The binder covered a surface of the addiction module toxin RelE, from Lactobacillaceae, where the end of a helix ran into a loop, flanked by strand residues and the amino terminus. Small aliphatic side chains, threonines and exposed backbone made up much of this patch.

The target sequence was: MQVEFYERGCKPFFKKHRRQQNDVEAMIRAAITREVATGMTKVKLATKKRVAGQSIYEFRLNLGKLGSARLAFTVDQDHATVYFISSHFQKATFSHEFGQVVTEIERR

The starting binder, a 123-residue nanobody, was: EVQLVESGGRLVRTGGSLRLSCAASGFLENFYSVGWFRQAPGKEREVVAAIFISPLETIHASFVKGRFTISRDNAKNTVYLQMNSLKPEDTAVYYCAAFDSPTAVRKGGKNYWGQGTQVTVSS

Computed backbone of the complex, before any changes:
């Protein structure tokens, strides 16, 4: 599974975990790979809007000692793009923050 | 239409080994992925292992670490779960499932489930 990170949406989160960024990226890749391989049973739509013609899904990920994160991503075959990562686990806060990212993507 | 038939579940002693088989009536190469799930009494169904059909890639749940291995045999149109170092906690009904897309369950796509095979691990 190929996983890309949208810099604008993911950079603030990775700044918080600079020393562990490679480990966090590996954990995110593994979690997405697992969800995709099993029909994405633990995910929900992050928004009603599409990005580049694809639905955007979100789910909460446990990073162990590093706490929890919620992320928004798309998948097309064996390629996934993570558009946004937040340490805010409440869905309402996450949806508001991610809504701003979607608006920026659409302007392009 | 695709049917999945699990086999190989039985009673084994703690520390024993067992191989489960999932035979598909359709061609495995037409699926996106195949997974093994289990459900113990009073618990939610959980993923054990899964395999992407193309390109080939496997995943395993953390609780089985190193003890279980998923594999496939295209010539026999079958996916296997090799289970080693079995513990009483592994007692469950084991299900095979196949998915035609990465979102098959989430979007109500085509996903196929076997009827299950019972694995019982005694002390």

All structures and binding outcomes described here were computed, and none had experimental support. Numbering runs sequentially along each chain, without an antibody scheme. Residues belong to the binder unless assigned to the target, and each variant was built on the current lead, the best design up to that point.

## Variant 1: Phe52→Tyr

The replacement Phe52→Tyr, in the binding loop CDR2, weakened predicted affinity for the target. It added a hydroxyl to the aromatic ring. Neither the variant nor the starting design could be placed reliably on RelE, so no contact explained the loss.

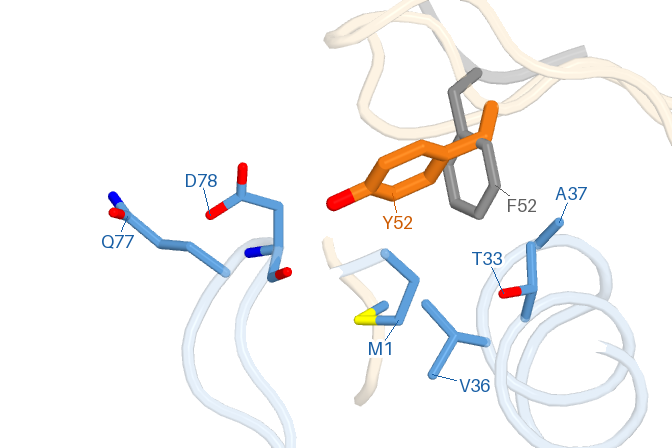
Phe52→Tyr, with the old side chain gray, the new one orange, and target residues including Thr33, Val36 and Ala37 blue. Each close-up shows one of several predicted models, with close polar atoms joined by dashes; a bond that most other predictions lack is treated as absent in the text.

## Variant 2: Ser33→Ala and Ile59→Arg

Carrying Ser33→Ala in CDR1 and Ile59→Arg in CDR2, the binder was predicted to bind worse than the current lead. One replacement removed a hydroxyl and the other introduced a positive charge. The binding mode stayed uncertain, and their effects could not be separated.

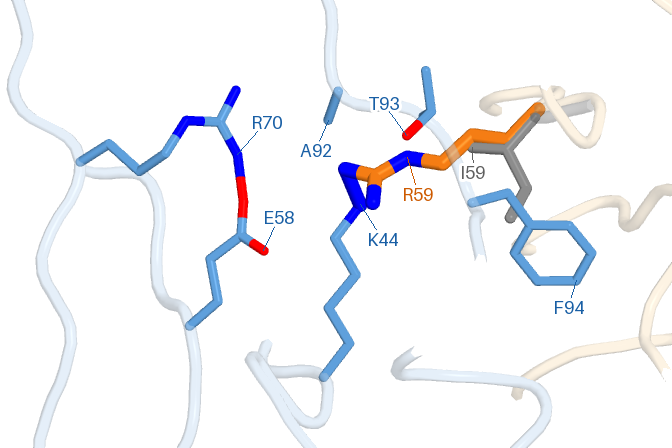
Ile59→Arg with target Lys44, Glu58 and Arg70, the old binder superimposed on the new pose.

## Variant 3: Phe99→Gln and Pro102→Met

Phe99→Gln with Pro102→Met amounted to a downgrade in modelled binding. CDR3 exchanged an aromatic ring for an amide and a rigid proline for a flexible side chain, but no dependable interface showed which mattered.

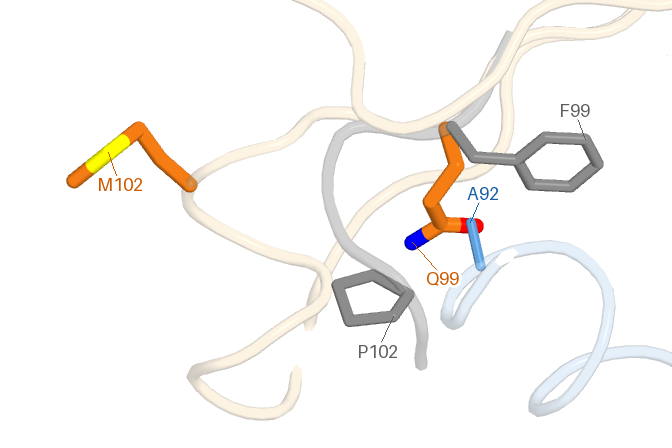
Phe99→Gln and Pro102→Met with target Ala92, the old binder superimposed on the new pose.

## Variant 4: Ile59→Trp and Pro102→Phe

The predicted affinity of the variant with Ile59→Trp and Pro102→Phe came out behind that of the current lead. Large rings in CDR2 and CDR3 offered more nonpolar surface, yet the binder's position remained unresolved.

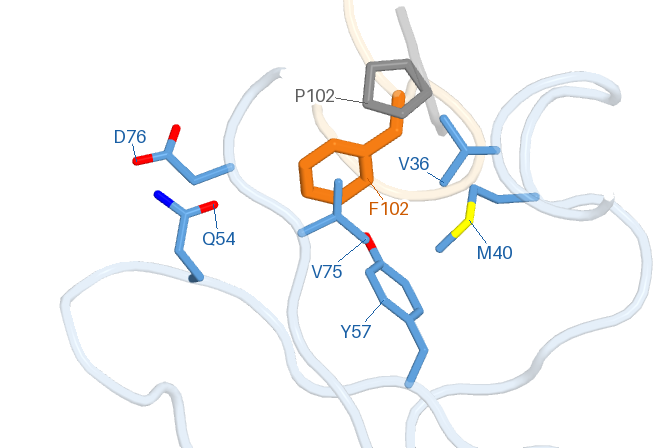
Pro102→Phe with target Val36, Met40, Tyr57 and Val75.

## Variant 5: Lys107→Ile

Lys107→Ile left predicted affinity about where it was. In place of a positive charge, CDR3 held a branched hydrocarbon that made no persistent contact with the target, consistent with the lack of effect. It was not retained.

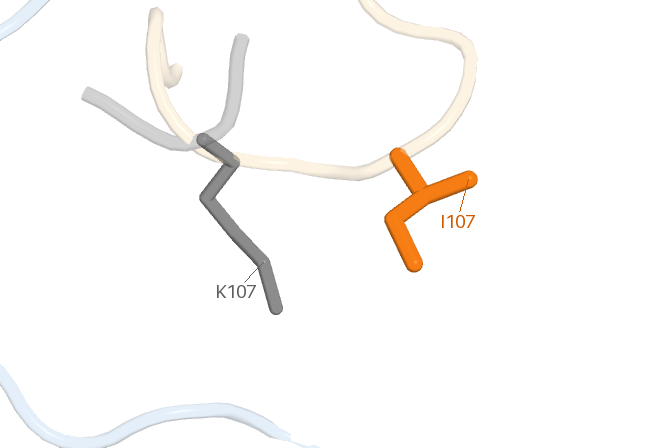
Lys107→Ile, the old binder overlaid on the new pose, with no target residue near enough to draw.

## Variant 6: Ile59→Arg and Val105→Trp

With Ile59→Arg and Val105→Trp, the binder was expected to bind less well than the current lead. Arg59 had now appeared in two unfavorable pairs, but with no reliable complex, the added bulk in CDR3 was an equally possible cause.

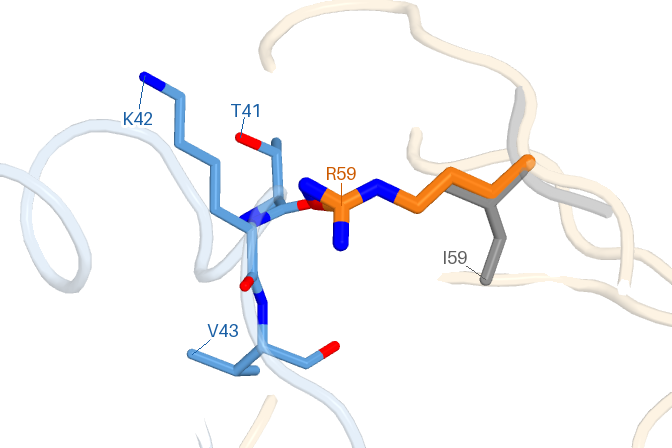
Ile59→Arg with target Thr41, Lys42 and Val43, the old binder overlaid on the new pose.

## Variant 7: Ala50→Ile

Ala50→Ile was a step down in computed binding. A methyl group in CDR2 became a larger, branched side chain. Space may have been limited there, although the models were too uncertain to show it.

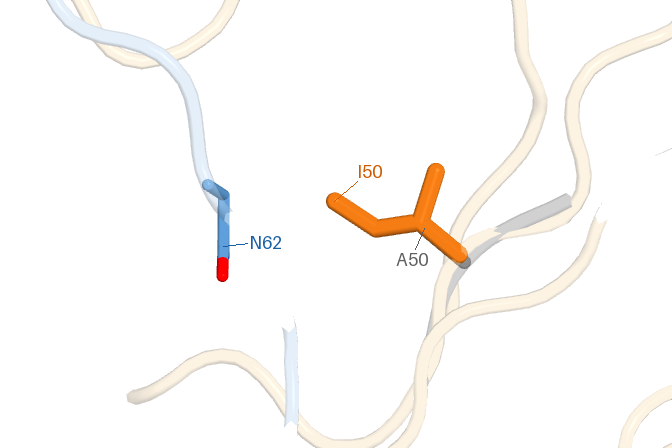
Ala50→Ile with target Asn62, the old binder overlaid on the new pose.

## Variant 8: Pro102→Phe

Set against the current lead, the Pro102→Phe variant fell behind in predicted affinity. This isolated one replacement from variant 4. Proline restricts the backbone and may have helped shape CDR3, but no trustworthy contacts were available to test that inference.

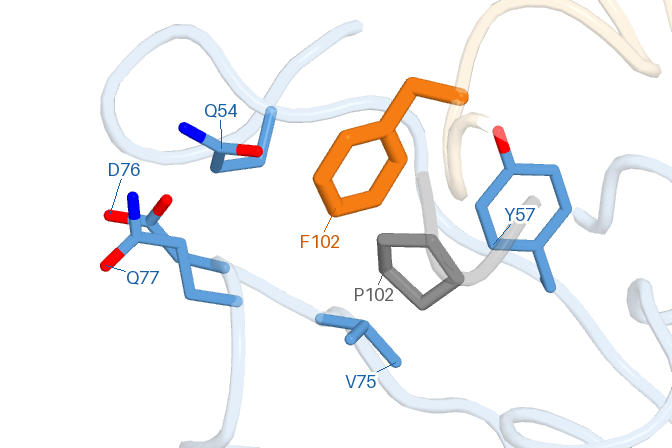
Pro102→Phe with target Tyr57, Val75 and Gln77, the old binder overlaid on the new pose.

## Variant 9: Phe99→Leu and Arg106→Thr

Together, Phe99→Leu and Arg106→Thr lowered predicted affinity. Both shortened CDR3 side chains, removing a ring and a charge respectively. The docking geometry was again unsettled, and the starting design remained the current lead.

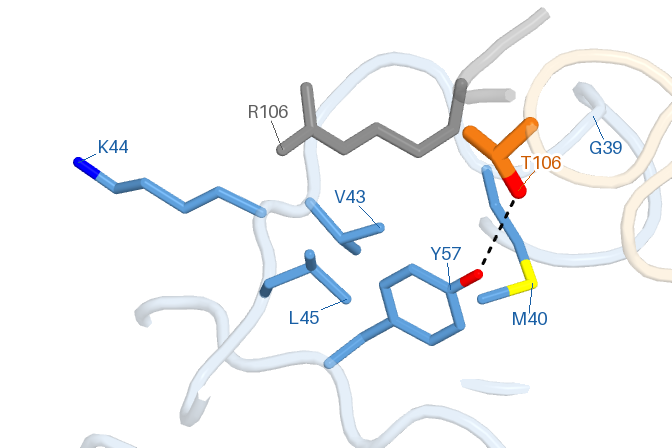
Arg106→Thr with target Met40, Val43 and Tyr57.

## Variant 10: Pro55→Thr

Carrying Pro55→Thr in CDR2, the binder was predicted to bind better, and it became the current lead. It now took a well-defined position on RelE, although Thr55 itself formed no lasting contact. The benefit was probably indirect: replacing proline restores a backbone NH and frees rotation, which may have let CDR2 adopt a more suitable shape.

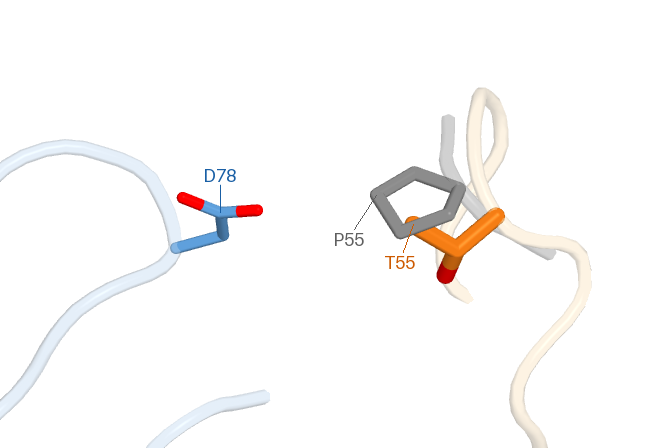
Pro55→Thr with target Asp78.

## Variant 11: Phe52→Ile

Phe52→Ile was roughly neutral for modelled binding. The phenyl ring had rested against Thr33, Val36 and Ala37 of the target helix, whereas the smaller isoleucine reached only Ala37. In apparent compensation, Ala50 also met target Ala37, while Ser54 hydrogen-bonded to target Asp78 and Thr55 lay against it. The current lead kept Phe52.

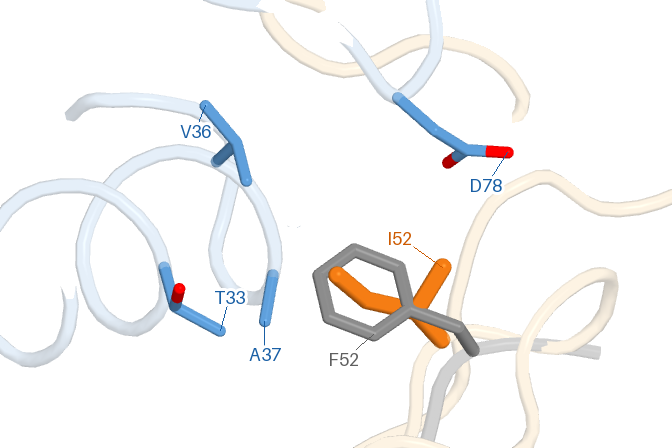
Phe52→Ile with target Thr33, Val36, Ala37 and Asp78.

## Variant 12: Ala104→Gly and Val105→Arg

The predicted affinity of the variant with Ala104→Gly and Val105→Arg came out ahead, and both replacements were carried forward. Residue 104 only grazed target Gly39 in either form. Val105 had lain against target Gly39 and Thr41, with a main-chain hydrogen bond to the former, while Arg105 held no stable contact.

Neighboring Arg106 gave up its own main-chain bond to target Gly39 and hydrogen-bonded to the backbone of target Met40 and Val43. Arginine is well suited to donating such bonds. They may have outweighed the losses, which included Pro102 against target Val75 and Thr103 against target Met40, but neither replacement could be credited alone.

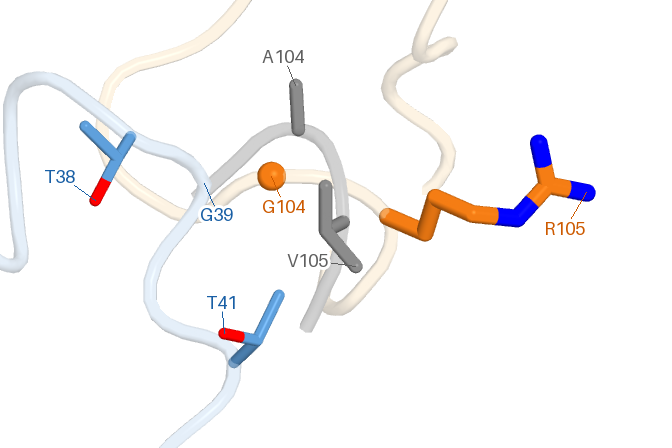
Ala104→Gly and Val105→Arg with target Thr38, Gly39 and Thr41.

## Variant 13: Phe52→Ile and Thr103→Arg

Phe52→Ile combined with Thr103→Arg reduced predicted affinity. Ile52 again kept only target Ala37. Arg103 preserved threonine's contact with target Tyr57, reached target Val75, and hydrogen-bonded to that residue's backbone and to target Gln54. Thr55 met target Asp78 and Pro102 met target Val36, but Arg106 lost its packing against target Val43.

Since Ile52 had been neutral in the preceding lead, suspicion fell on Arg103, whose new bonds may not have repaid the cost of confining a long, charged side chain.

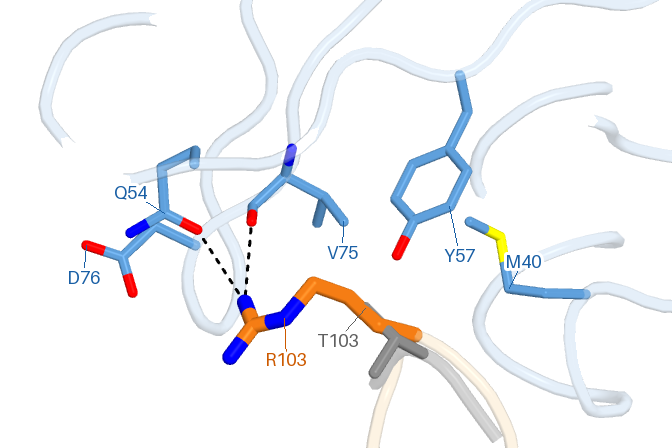
Thr103→Arg with target Gln54, Tyr57 and Val75.

## Variant 14: Glu57→Trp

Bearing Glu57→Trp in CDR2, the binder was predicted to bind far worse than the current lead. Glutamate had lain against target Met1 and hydrogen-bonded to its backbone. Tryptophan found no steady partner, and Phe52 lost contact with target Val36. The carboxylate appeared to anchor the target's amino terminus in a way that a bulky indole could not.

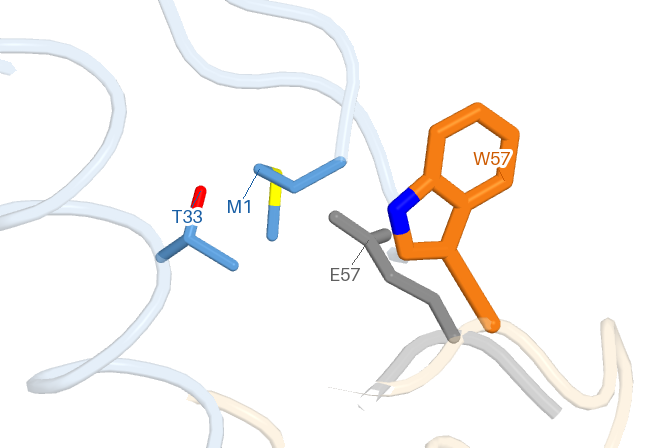
Glu57→Trp with target Met1 and Thr33.

## Variant 15: Phe99→Leu and Arg106→Thr

Made in the current lead, Phe99→Leu with Arg106→Thr was a large downgrade in predicted binding. Phe99 had covered target Thr38 and Gly39, while Arg106 had bonded to the backbone of target Met40 and Val43 and leaned on target Val43 and Tyr57. The variant had no reliable binding mode. The shorter side chains probably could not span the same distances, though each one's share of the loss was unknown.

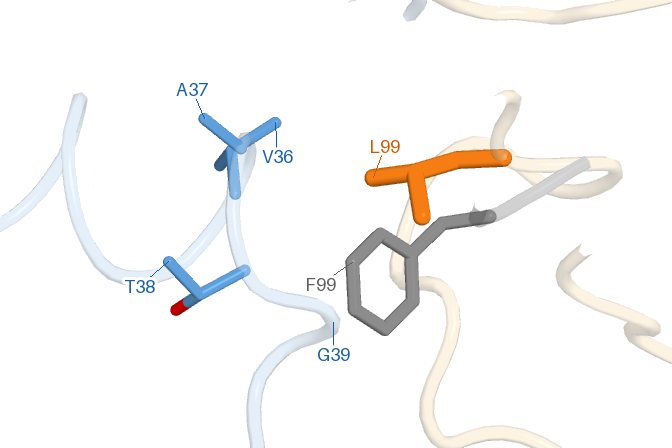
Phe99→Leu with target Val36, Ala37, Thr38 and Gly39.

## Variant 16: Phe99→Arg

The computed affinity of the Phe99→Arg variant came out far behind that of the current lead. Without the ring over target Thr38 and Gly39, the binder could no longer be placed with confidence. Glycine leaves its backbone open to a flat, nonpolar partner, and a flexible cation was presumably a poor substitute. The losses in pairs containing Gln99 or Leu99 fitted this reading.

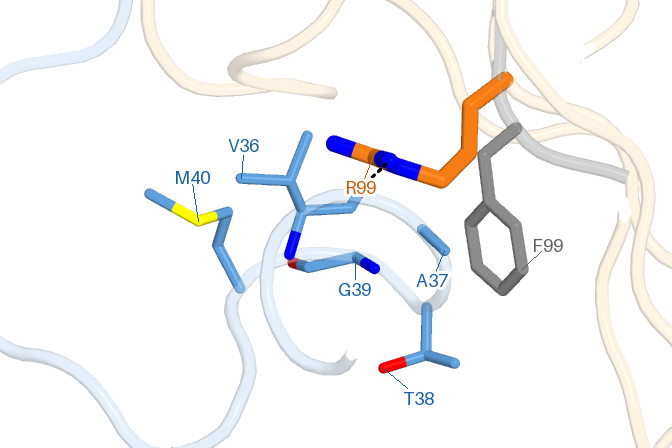
Phe99→Arg with target Thr38, Gly39 and Met40.

## Variant 17: Ala50→Tyr and Lys107→His

Ala50→Tyr and Lys107→His together sharply weakened predicted affinity, leaving no well-defined complex. Ala50 had just brushed target Ala37 and Thr38, and Lys107 had sat near the like charge of target Arg50. Histidine should have eased that repulsion, so crowding of the helix by tyrosine seemed the likelier cause, in keeping with the result for Ile50.

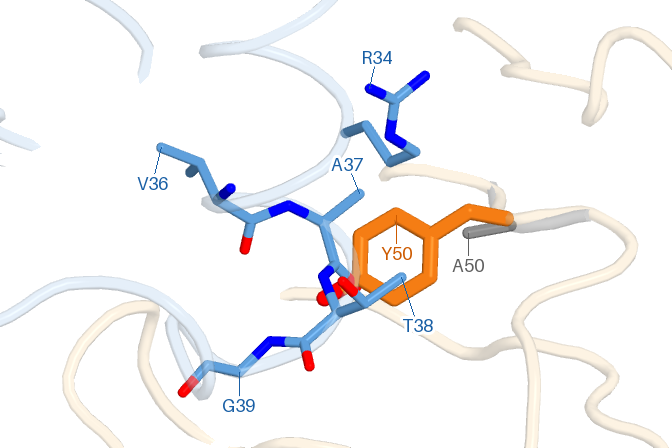
Ala50→Tyr with target Arg34, Ala37 and Thr38, the variant superimposed on the earlier design's pose.

## Variant 18: Phe52→Ile and Ser54→His

Carrying Phe52→Ile and Ser54→His, the binder was predicted to bind better than the current lead and took its place. Ile52 kept target Ala37 but gave up target Thr33 and Val36, and residue 54 had no consistent target contact as either serine or histidine. In CDR3, Pro102 gained target Val36, and Thr103 and Arg106 settled against target Met40, although Arg106 ceased to pack against target Val43.

Ile52 alone had earlier been neutral, so His54 or the combination may have reseated the binder. The contacts of the replaced residues did not themselves explain the gain.

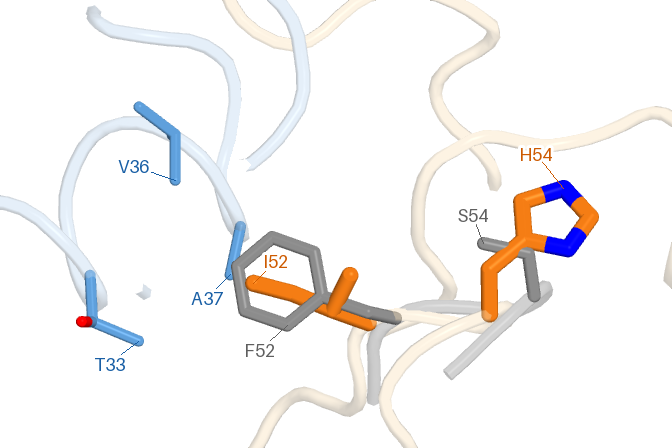
Phe52→Ile and Ser54→His with target Thr33, Val36 and Ala37.

## Variant 19: Gly104→Ala

Gly104→Ala, a return to the starting residue, was an upgrade in predicted binding and was kept. Residue 104 still only skimmed target Gly39, but Arg105 now formed a main-chain hydrogen bond with that glycine and lay against both it and target Thr41. Phe99 lost contact with target Gly39, and Lys107 lost a hydrogen bond to target Gln54. Alanine is less flexible than glycine and may have steadied CDR3 alongside the target loop.

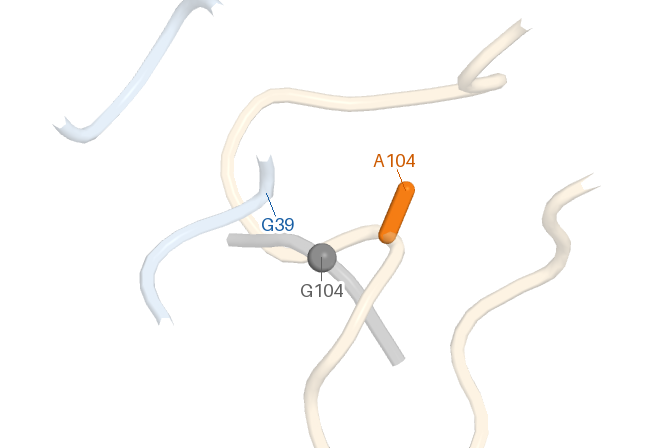
Gly104→Ala with target Gly39.

## The resulting interface

Variant 19 was the best design overall, with a confidently modelled interface and predicted binding far better than at the start. It retained Phe52→Ile, Ser54→His, Pro55→Thr and Val105→Arg.

Its sequence was: EVQLVESGGRLVRTGGSLRLSCAASGFLENFYSVGWFRQAPGKEREVVAAIIIHTLETIHASFVKGRFTISRDNAKNTVYLQMNSLKPEDTAVYYCAAFDSPTARRKGGKNYWGQGTQVTVSS

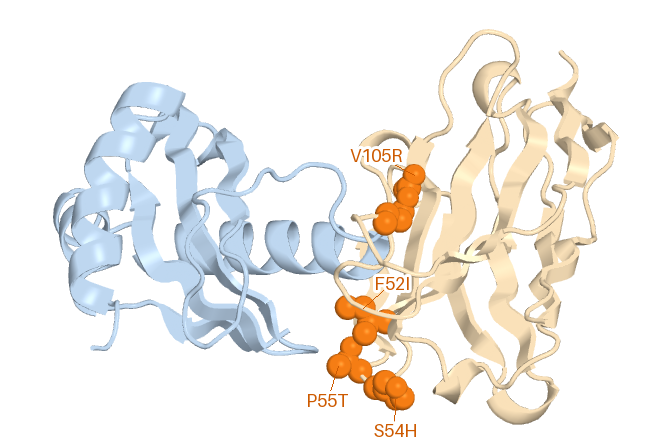
The final complex, with the target pale blue, the binder pale orange and the side chains that differ from the start as orange spheres.

The predictions favored a close, largely nonpolar fit around the end of the target helix. Ala50 and Ile52 met target Ala37, with Ser33 bonding to its backbone, while Phe99 and the framework residues Phe37 and Val47 surrounded target Thr38. Ile59 lay over target Thr33 and Arg34, and Tyr32 and Pro102 against target Val36 and Gln77. Polar recognition was directed at the target's backbone: Glu57 bonded to target Met1, the main chain of Arg105 to target Gly39, and Arg106 to target Met40 and Val43.

The preferred binder in these models thus had an aromatic ring at 99, a small residue at 50, a carboxylate at 57 and probably a long hydrogen-bond donor at 106, while position 52 accepted phenylalanine or isoleucine. Loop shape also seemed to count, with proline favored at 102, threonine over proline at 55 and alanine over glycine at 104. The predictions argued against bulk at 50, tyrosine at 52, tryptophan at 57, phenylalanine at 102, and arginine at 99 or, less certainly, at 59 and 103.